A long, positively charged arginine sits in one of the loops that form this site on the ChrR-like cupin domain-containing protein from Rathayibacter. Prolines, glycines, leucines and small polar residues make up much of the surface around it. The binder is a nanobody, numbered sequentially along its chain rather than by an antibody scheme. All structures and binding outcomes here come from computation, not from experiment.

Target sequence: MLNQSEHSVPVLFRTLANGGFGESALTFEPLTSDGRSGVEIHRLYTAAETGGSAAAVVRYLPGATAKTHRHTGHELIYVVSGELETEAGRHPAGSLLSLSPDSVHTPRSPLGCLALVVWEKAVQPL

Starting nanobody: QVQLVESGGGLVQAGGSLRLSCAASGSISNILIMGWYRQAPGKQRELVATINNDDDTYYADSVKGRFTISRDNAKNTVYLQMNSLKPEDTAVYYCRHYILRGGKITSYWGQGTQVTVSS

The two are predicted to dock like this:
Amino acid sequence: MLNQSEHSVPVLFRTLANGGFGESALTFEPLTSDGRSGVEIHRLYTAAETGGSAAAVVRYLPGATAKTHRHTGHELIYVVSGELETEAGRHPAGSLLSLSPDSVHTPRSPLGCLALVVWEKAVQPL
Amino acid sequence: QVQLVESGGGLVQAGGSLRLSCAASGSISNILIMGWYRQAPGKQRELVATINNDDDTYYADSVKGRFTISRDNAKNTVYLQMNSLKPEDTAVYYCRHYILRGGKITSYWGQGTQVTVSS
Repeated sequence: MLNQSEHSVPVLFRTLANGGFGESALTFEPLTSDGRSGVEIHRLYTAAETGGSAAAVVRYLPGATAKTHRHTGHELIYVVSGELETEAGRHPAGSLLSLSPDSVHTPRSPLGCLALVVWEKAVQPL
Repeated sequence: QVQLVESGGGLVQAGGSLRLSCAASGSISNILIMGWYRQAPGKQRELVATINNDDDTYYADSVKGRFTISRDNAKNTVYLQMNSLKPEDTAVYYCRHYILRGGKITSYWGQGTQVTVSS
């Protein structure tokens, strides 16, 4: 008898054999803090739960922007699909950005993107 | 219920100009991103230009420098000024808006307007 852990393991998204993006259990809500326009978030864990760190899947709709403030902790951004633009250039799917504390950037996504973001020290409402 | 209605399409000679309009009506609360897309026969629909509620704009490389997106918030209308038109710009042009309502972001499409550029 298979145990319940196989049926309770959440799979949020997966790559299909044809290279597309598979079934998604993501439930997005608008994220409007820090001047964000057209940005949505699916929270994985929050600073309230952990005492500081957070992780989420963030979706930039086509034409979305954010005004980024300085982060006090490390930040990882993995671009899952689409393209993220920053001052360092265009970052297509498969790009991993490792942002040091106190870095500042102004992200945008003219074509839209989906990114995994991990914050060492997240600020509300993250 | 939101409706988007495009207008201003037509037949024009290469090198000419057209101005498209997209008027939004209905239960409009907060339009976040307004955009223009186009679809040529036998091709996939492609993004042409966007403008957000901070007036940040984006243009596809193929139209940059020739097309200008703008808006009039009092009329809930977005415009696409198309200059130096080429036959390759021939397509049905659609507006698409992302609107925040009741805590959700939903997109809406217009019915489209035909633009034909003759050589």

At the start, the binder's CDR1 loop rests Ile33 on the target's Gly63. CDR2 reaches the target's Thr65, Arg108 and Pro110, while CDR3 lies against its Pro30, Glu40, Leu61 and Pro62. Each variant is built on, and compared with, the incumbent, meaning the best design so far.

## Variant 1: Leu100

The binder's Leu100, in CDR3, rests against the target's Pro30. If the binder carries leucine 100 to methionine, does its predicted binding get stronger?

No, it stays about the same, and the starting design remains the incumbent. Methionine lies on Pro30 too, so either nonpolar side chain seems able to cover the proline ring.

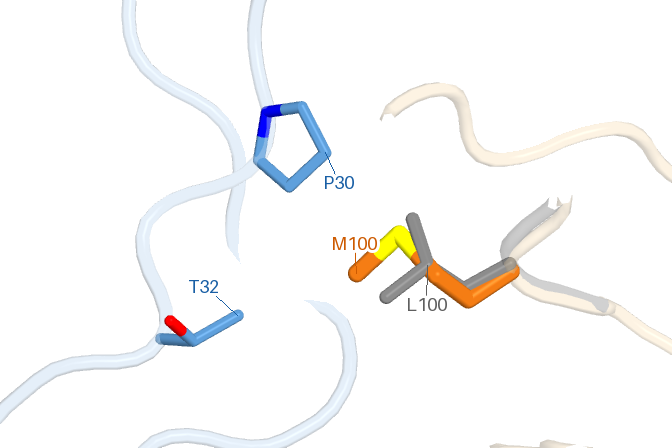
Leucine 100 to methionine beside the target's Pro30 and Thr32, with the old side chain in gray, the new one in orange and target residues in blue. Only one of the repeated predictions is pictured each time, with dashes for its possible hydrogen bonds; some don't hold up in repeat predictions, and the text doesn't count them.

## Variant 2: Thr57

In CDR2, the binder's Thr57 hydrogen-bonds through its backbone to the target's Arg108. For predicted binding, is threonine 57 to tyrosine an upgrade or a downgrade?

Neither; it is a sideways move and is not kept. Tyrosine loses the backbone bond and only grazes Arg108, while the binder's Asp56 gains a hydrogen bond to the target's Thr65. Loss and gain may roughly cancel.

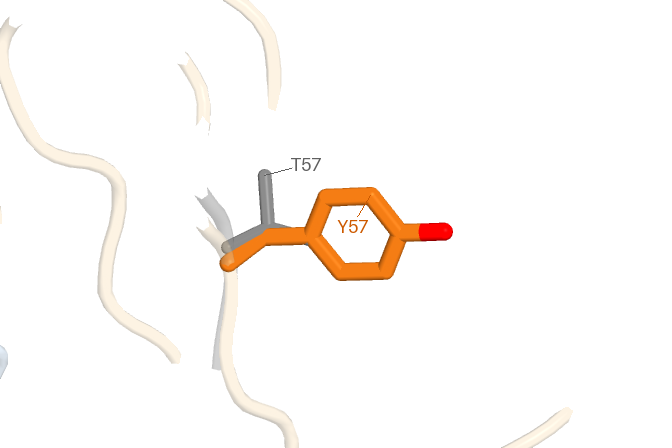
Threonine 57 to tyrosine, with no target residue near enough to be drawn.

## Variant 3: Asp54 and Ile105

The binder's Asp54, in CDR2, just brushes the target's Gly35. Its Ile105, in CDR3, nestles against the target's Pro30, Glu40 and Leu61. In your opinion, do aspartate 54 to glycine and isoleucine 105 to leucine together push the predicted affinity up or down?

Down, and the incumbent stays. The variant yields no reliable modelled complex. Leucine branches differently from isoleucine and may fit less well, while glycine may loosen CDR2, but the effects cannot be separated.

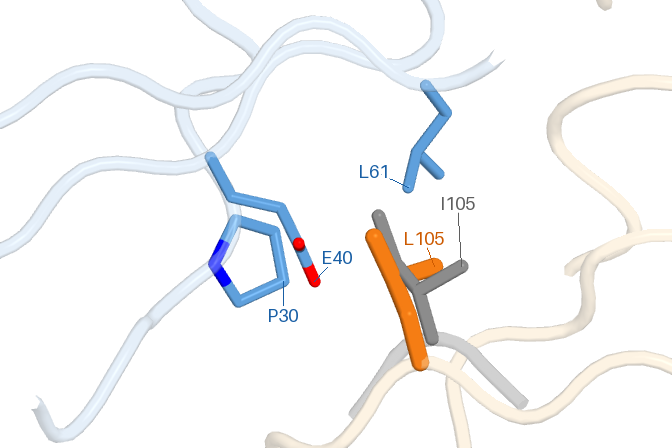
Isoleucine 105 to leucine among the target's Pro30, Glu40 and Leu61.

## Variant 4: Gly103 and Ile105

This variant combines glycine 103 to methionine with isoleucine 105 to glutamate, both in CDR3. The glycine skims the target's Pro30, and the isoleucine contacts Pro30, Glu40 and Leu61. Can you tell whether the pair leaves predicted binding better or worse than the incumbent's?

Worse, so both are dropped. No dependable pose emerges. Glutamate would bring a negative charge near the target's Glu40 and onto largely nonpolar surface, though losing the flexible glycine could also matter.

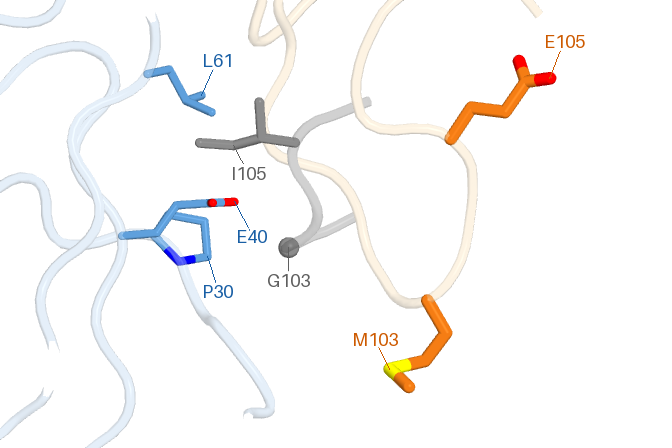
Isoleucine 105 to glutamate and glycine 103 to methionine, laid onto the earlier design's pose near the target's Pro30, Glu40 and Leu61.

## Variant 5: Thr57

The binder's Thr57 still makes its backbone hydrogen bond to the target's Arg108. Does threonine 57 to isoleucine give better predicted affinity than the incumbent has?

Yes, and this variant becomes the incumbent. The backbone bond survives, and the binder's neighboring Asp56 gains a salt bridge to Arg108. Like threonine and unlike tyrosine, isoleucine branches close to the backbone, which may hold this stretch in a shape that suits the arginine.

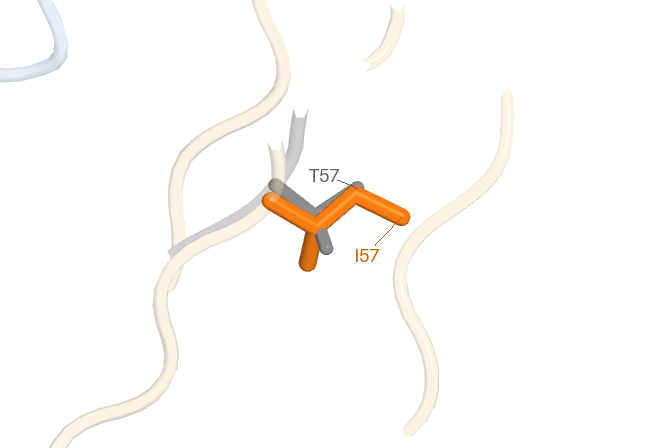
Threonine 57 to isoleucine, with no target residue within drawing range.

## Variant 6: Ile105

In the new incumbent, the binder's Ile105 lies against the target's Pro30 and Leu61. If the binder carries isoleucine 105 to tryptophan, is binding expected to get stronger?

No, it is predicted to weaken sharply, and isoleucine stays. The binder cannot be placed with confidence. Together with the leucine and glutamate variants, this suggests a spot that is particular about shape, with too little room for a double ring.

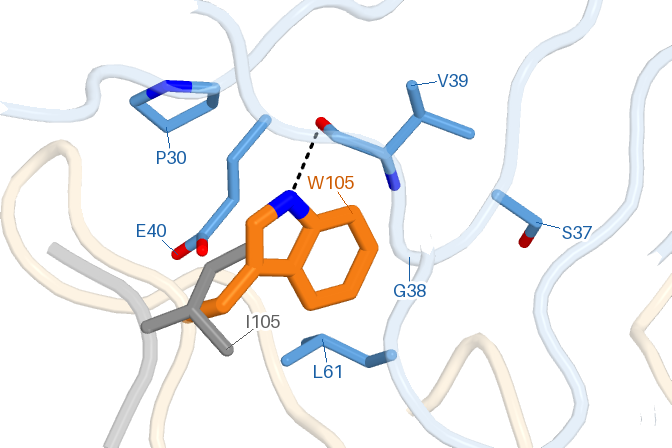
Isoleucine 105 to tryptophan, with the target's Pro30, Glu40, Leu61 and Ser37 to Val39.

## Variant 7: Asn52

The binder's Asn52, in CDR2, hydrogen-bonds to the backbone of the target's Gly63. For modelled binding, is asparagine 52 to proline an upgrade or a downgrade?

A large downgrade, which is discarded. The complex is left without a credible pose. Proline cannot donate a hydrogen bond and restricts the backbone, so it probably removes an anchor and may distort the loop as well.

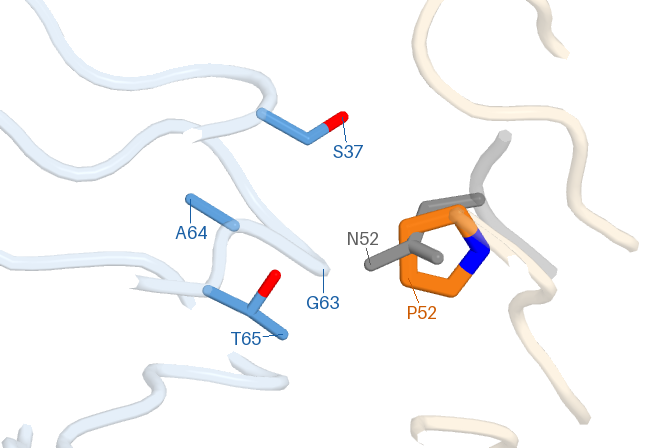
Asparagine 52 to proline near the target's Ser37, Gly63, Ala64 and Thr65.

## Variant 8: Asn53 and Tyr98

The binder's Asn53, in CDR2, has only glancing contact with the target's Arg36. Its Tyr98, in CDR3, covers the target's Leu61 and Pro62. Would you say that asparagine 53 to serine with tyrosine 98 to phenylalanine pushes computed affinity up or down?

Up, and both substitutions join Ile57 in the incumbent. Ser53 hydrogen-bonds to the target's Ser37, as does the binder's Asp54, and Asn52 now packs against that serine too. Phe98 keeps the contacts with Leu61 and Pro62. The shorter serine may let CDR2 settle closer, and phenylalanine suits a nonpolar patch, but neither is tested alone.

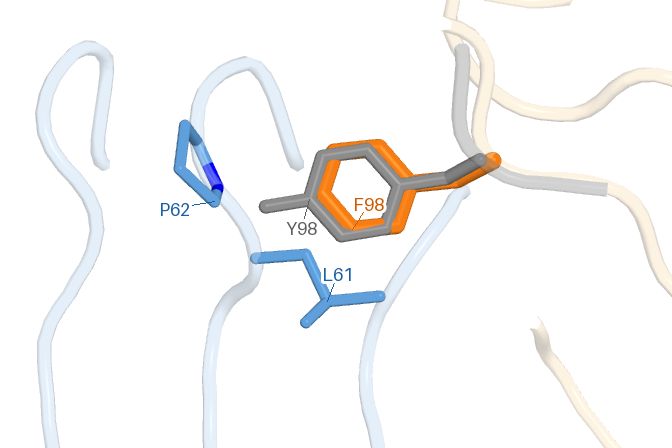
Tyrosine 98 to phenylalanine against the target's Leu61 and Pro62.

## Variant 9: Gly103

The binder's Gly103 makes only marginal contact with the target's Pro30. Does glycine 103 to valine leave predicted binding better or worse than the incumbent's?

Much worse, so glycine remains. No trustworthy pose is found, and so light a contact does not explain the loss. CDR3 may need a backbone turn that glycine makes easily, which would also fit the earlier methionine variant.

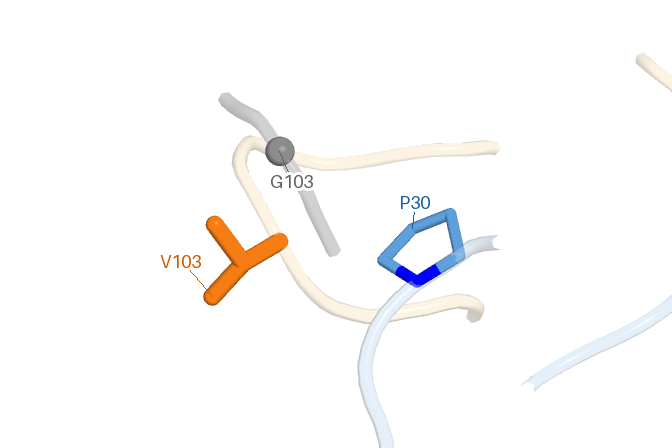
Glycine 103 to valine next to the target's Pro30.

## Variant 10: Leu32 and Asn52

The binder's Leu32, in CDR1, grazes the target's Ser37 and Gly38. Its Asn52 now leans on Ser37 and hydrogen-bonds to Thr65 and the Gly63 backbone. Does leucine 32 to tyrosine with asparagine 52 to aspartate give better predicted affinity?

No, far poorer, and the incumbent holds. The modelled placement becomes uncertain. Aspartate keeps asparagine's shape but lacks its hydrogen-bond donor, which a backbone carbonyl would need. Tyrosine may also crowd the target's loop, so the cause is unresolved.

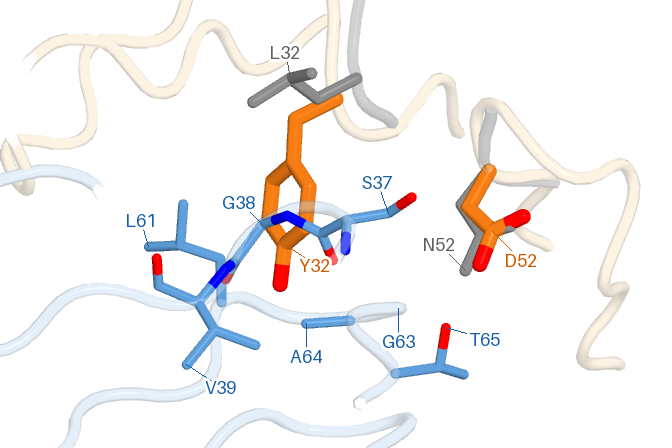
Asparagine 52 to aspartate and leucine 32 to tyrosine, laid onto the earlier design's pose near the target's Ser37, Gly38, Gly63 and Thr65.

## Variant 11: Phe98 and Ile105

The binder's Phe98 sits on the target's Leu61 and Pro62, and its Ile105 meets Pro30, Glu40 and Leu61. If it carries phenylalanine 98 to tryptophan and isoleucine 105 to tyrosine, does predicted binding get stronger?

No, it weakens greatly, and neither is kept. There is no reliable pose to inspect. Enlarging two side chains that share Leu61 plausibly overfills the space, although either change might be enough alone.

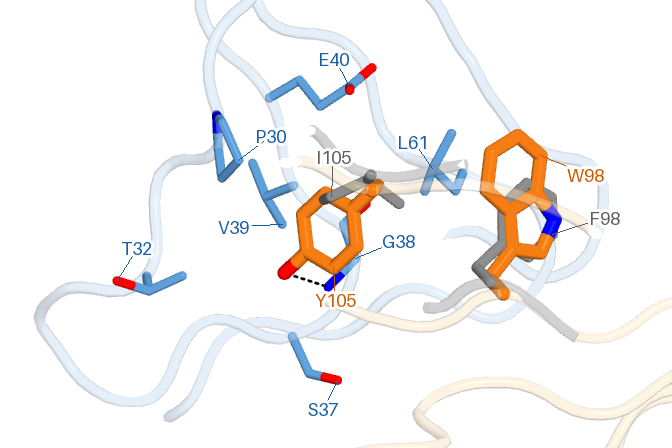
Isoleucine 105 to tyrosine and phenylalanine 98 to tryptophan, with target residues including Pro30, Glu40 and Leu61.

## Variant 12: Tyr58

The binder's Tyr58, in CDR2, lies against the target's Pro110. For expected binding, is tyrosine 58 to leucine an upgrade or a downgrade?

A steep downgrade, so tyrosine stays. The variant finds no convincing position on the target. Aromatic rings stack well on proline, and leucine probably cannot replace that flat face.

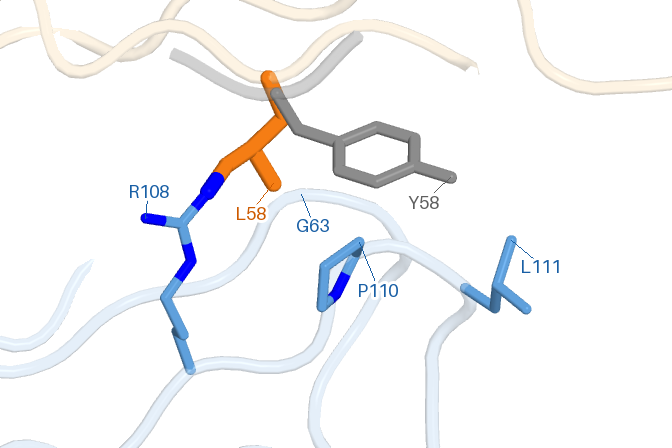
Tyrosine 58 to leucine near the target's Gly63, Arg108, Pro110 and Leu111.

## Variant 13: Asp54

The binder's Asp54 now hydrogen-bonds to the target's Ser37. What is your view: does aspartate 54 to leucine push predicted affinity up or down?

Up, and the variant takes over as incumbent. Leucine gives up the hydrogen bond but packs against the target's Gly35, Arg36, Ser37 and Thr65. The binder's Leu32 and Ser53 gain backbone hydrogen bonds to Ser37, and its Asp56 gains a hydrogen bond to Thr65. Leucine likely fills the space between two target loops, which the glycine tried earlier could not do.

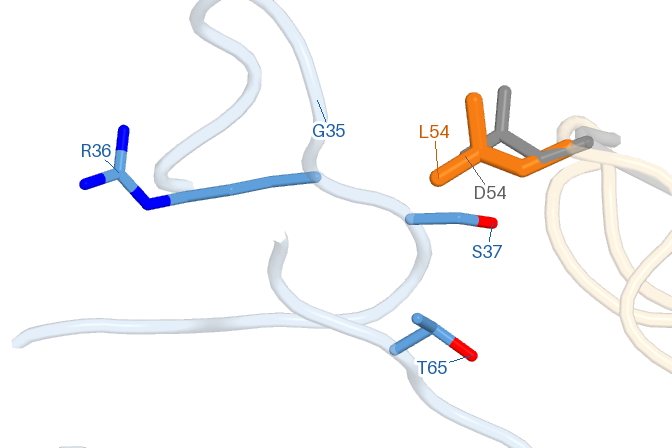
Aspartate 54 to leucine among the target's Gly35, Arg36, Ser37 and Thr65.

## Variant 14: Asn52 and Asp56

The binder's Asn52 still contacts the target's Ser37, Gly63 and Thr65. Its Asp56, also in CDR2, sits against Thr65 and Arg108, with a hydrogen bond to the first and a salt bridge to the second. Does asparagine 52 to threonine with aspartate 56 to isoleucine leave modelled binding better or worse?

Far worse, and both are set aside. No pose can be assigned with confidence. Threonine may be too short to make asparagine's bonds, and isoleucine can neither pair with a charge nor hydrogen-bond through its side chain. Either loss could be responsible.

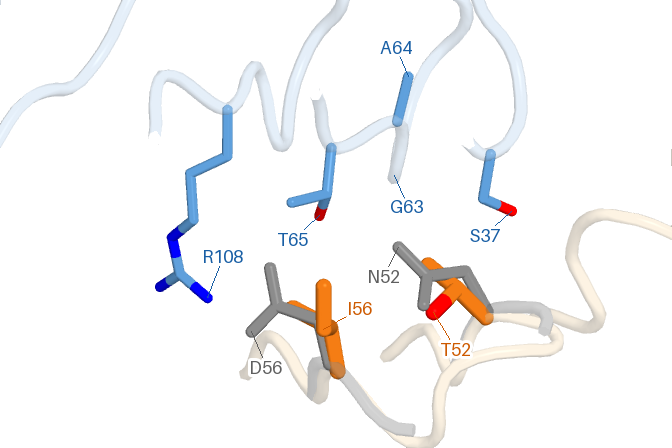
Aspartate 56 to isoleucine and asparagine 52 to threonine, laid onto the earlier design's pose near the target's Ser37, Gly63, Thr65 and Arg108.

## Variant 15: Lys104

The binder's Lys104, in CDR3, only brushes the target's Pro30. Does lysine 104 to aspartate give better predicted affinity than the incumbent has?

No, about equal, so lysine is retained. Aspartate touches Pro30 just as lightly. The indifference to a reversed charge suggests a side chain that mostly faces solvent.

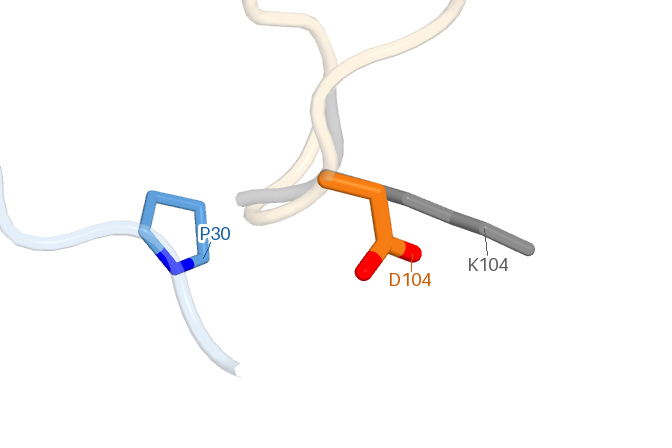
Lysine 104 to aspartate near the target's Pro30.

## What this target wants

The best design is variant 13, which carries asparagine 53 to serine, aspartate 54 to leucine, threonine 57 to isoleucine and tyrosine 98 to phenylalanine. It has a confidently modelled interface and is predicted to bind far better than the starting nanobody.

Final nanobody: QVQLVESGGGLVQAGGSLRLSCAASGSISNILIMGWYRQAPGKQRELVATINSLDDIYYADSVKGRFTISRDNAKNTVYLQMNSLKPEDTAVYYCRHFILRGGKITSYWGQGTQVTVSS

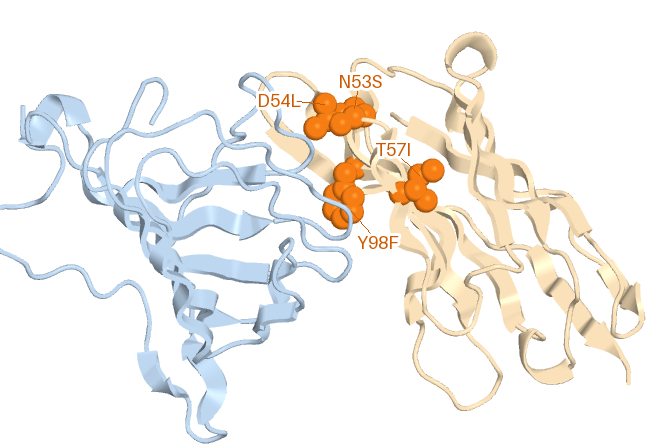
The whole final complex, with the target in pale blue, the binder in pale orange and the side chains that differ from the start as orange spheres.

In CDR2, the predictions favor a polar network with nonpolar support. The binder's Asn52 bonds to the target's Gly63 and Thr65, a small hydroxyl at 53 reaches Ser37, and an acidic residue at 56 pairs with Arg108. Around these, leucine at 54 covers Gly35 to Ser37, isoleucine at 57 keeps a backbone bond to Arg108, and an aromatic ring at 58 meets Pro110. The binder's Leu32, Ile33, Leu47 and Thr50 add contacts, though none is varied alone.

In CDR3, the predictions favor closely fitted nonpolar side chains over the target's Pro30, Leu61 and Pro62: a single ring at binder position 98, leucine or methionine at 100, and isoleucine at 105. Position 104 accepts either charge. Avoid replacing the binder's Asn52, Gly103 or Ile105, especially with a large ring at 105, or removing the ring at 58. Every variant that does so is predicted to bind worse, though several carry a second substitution.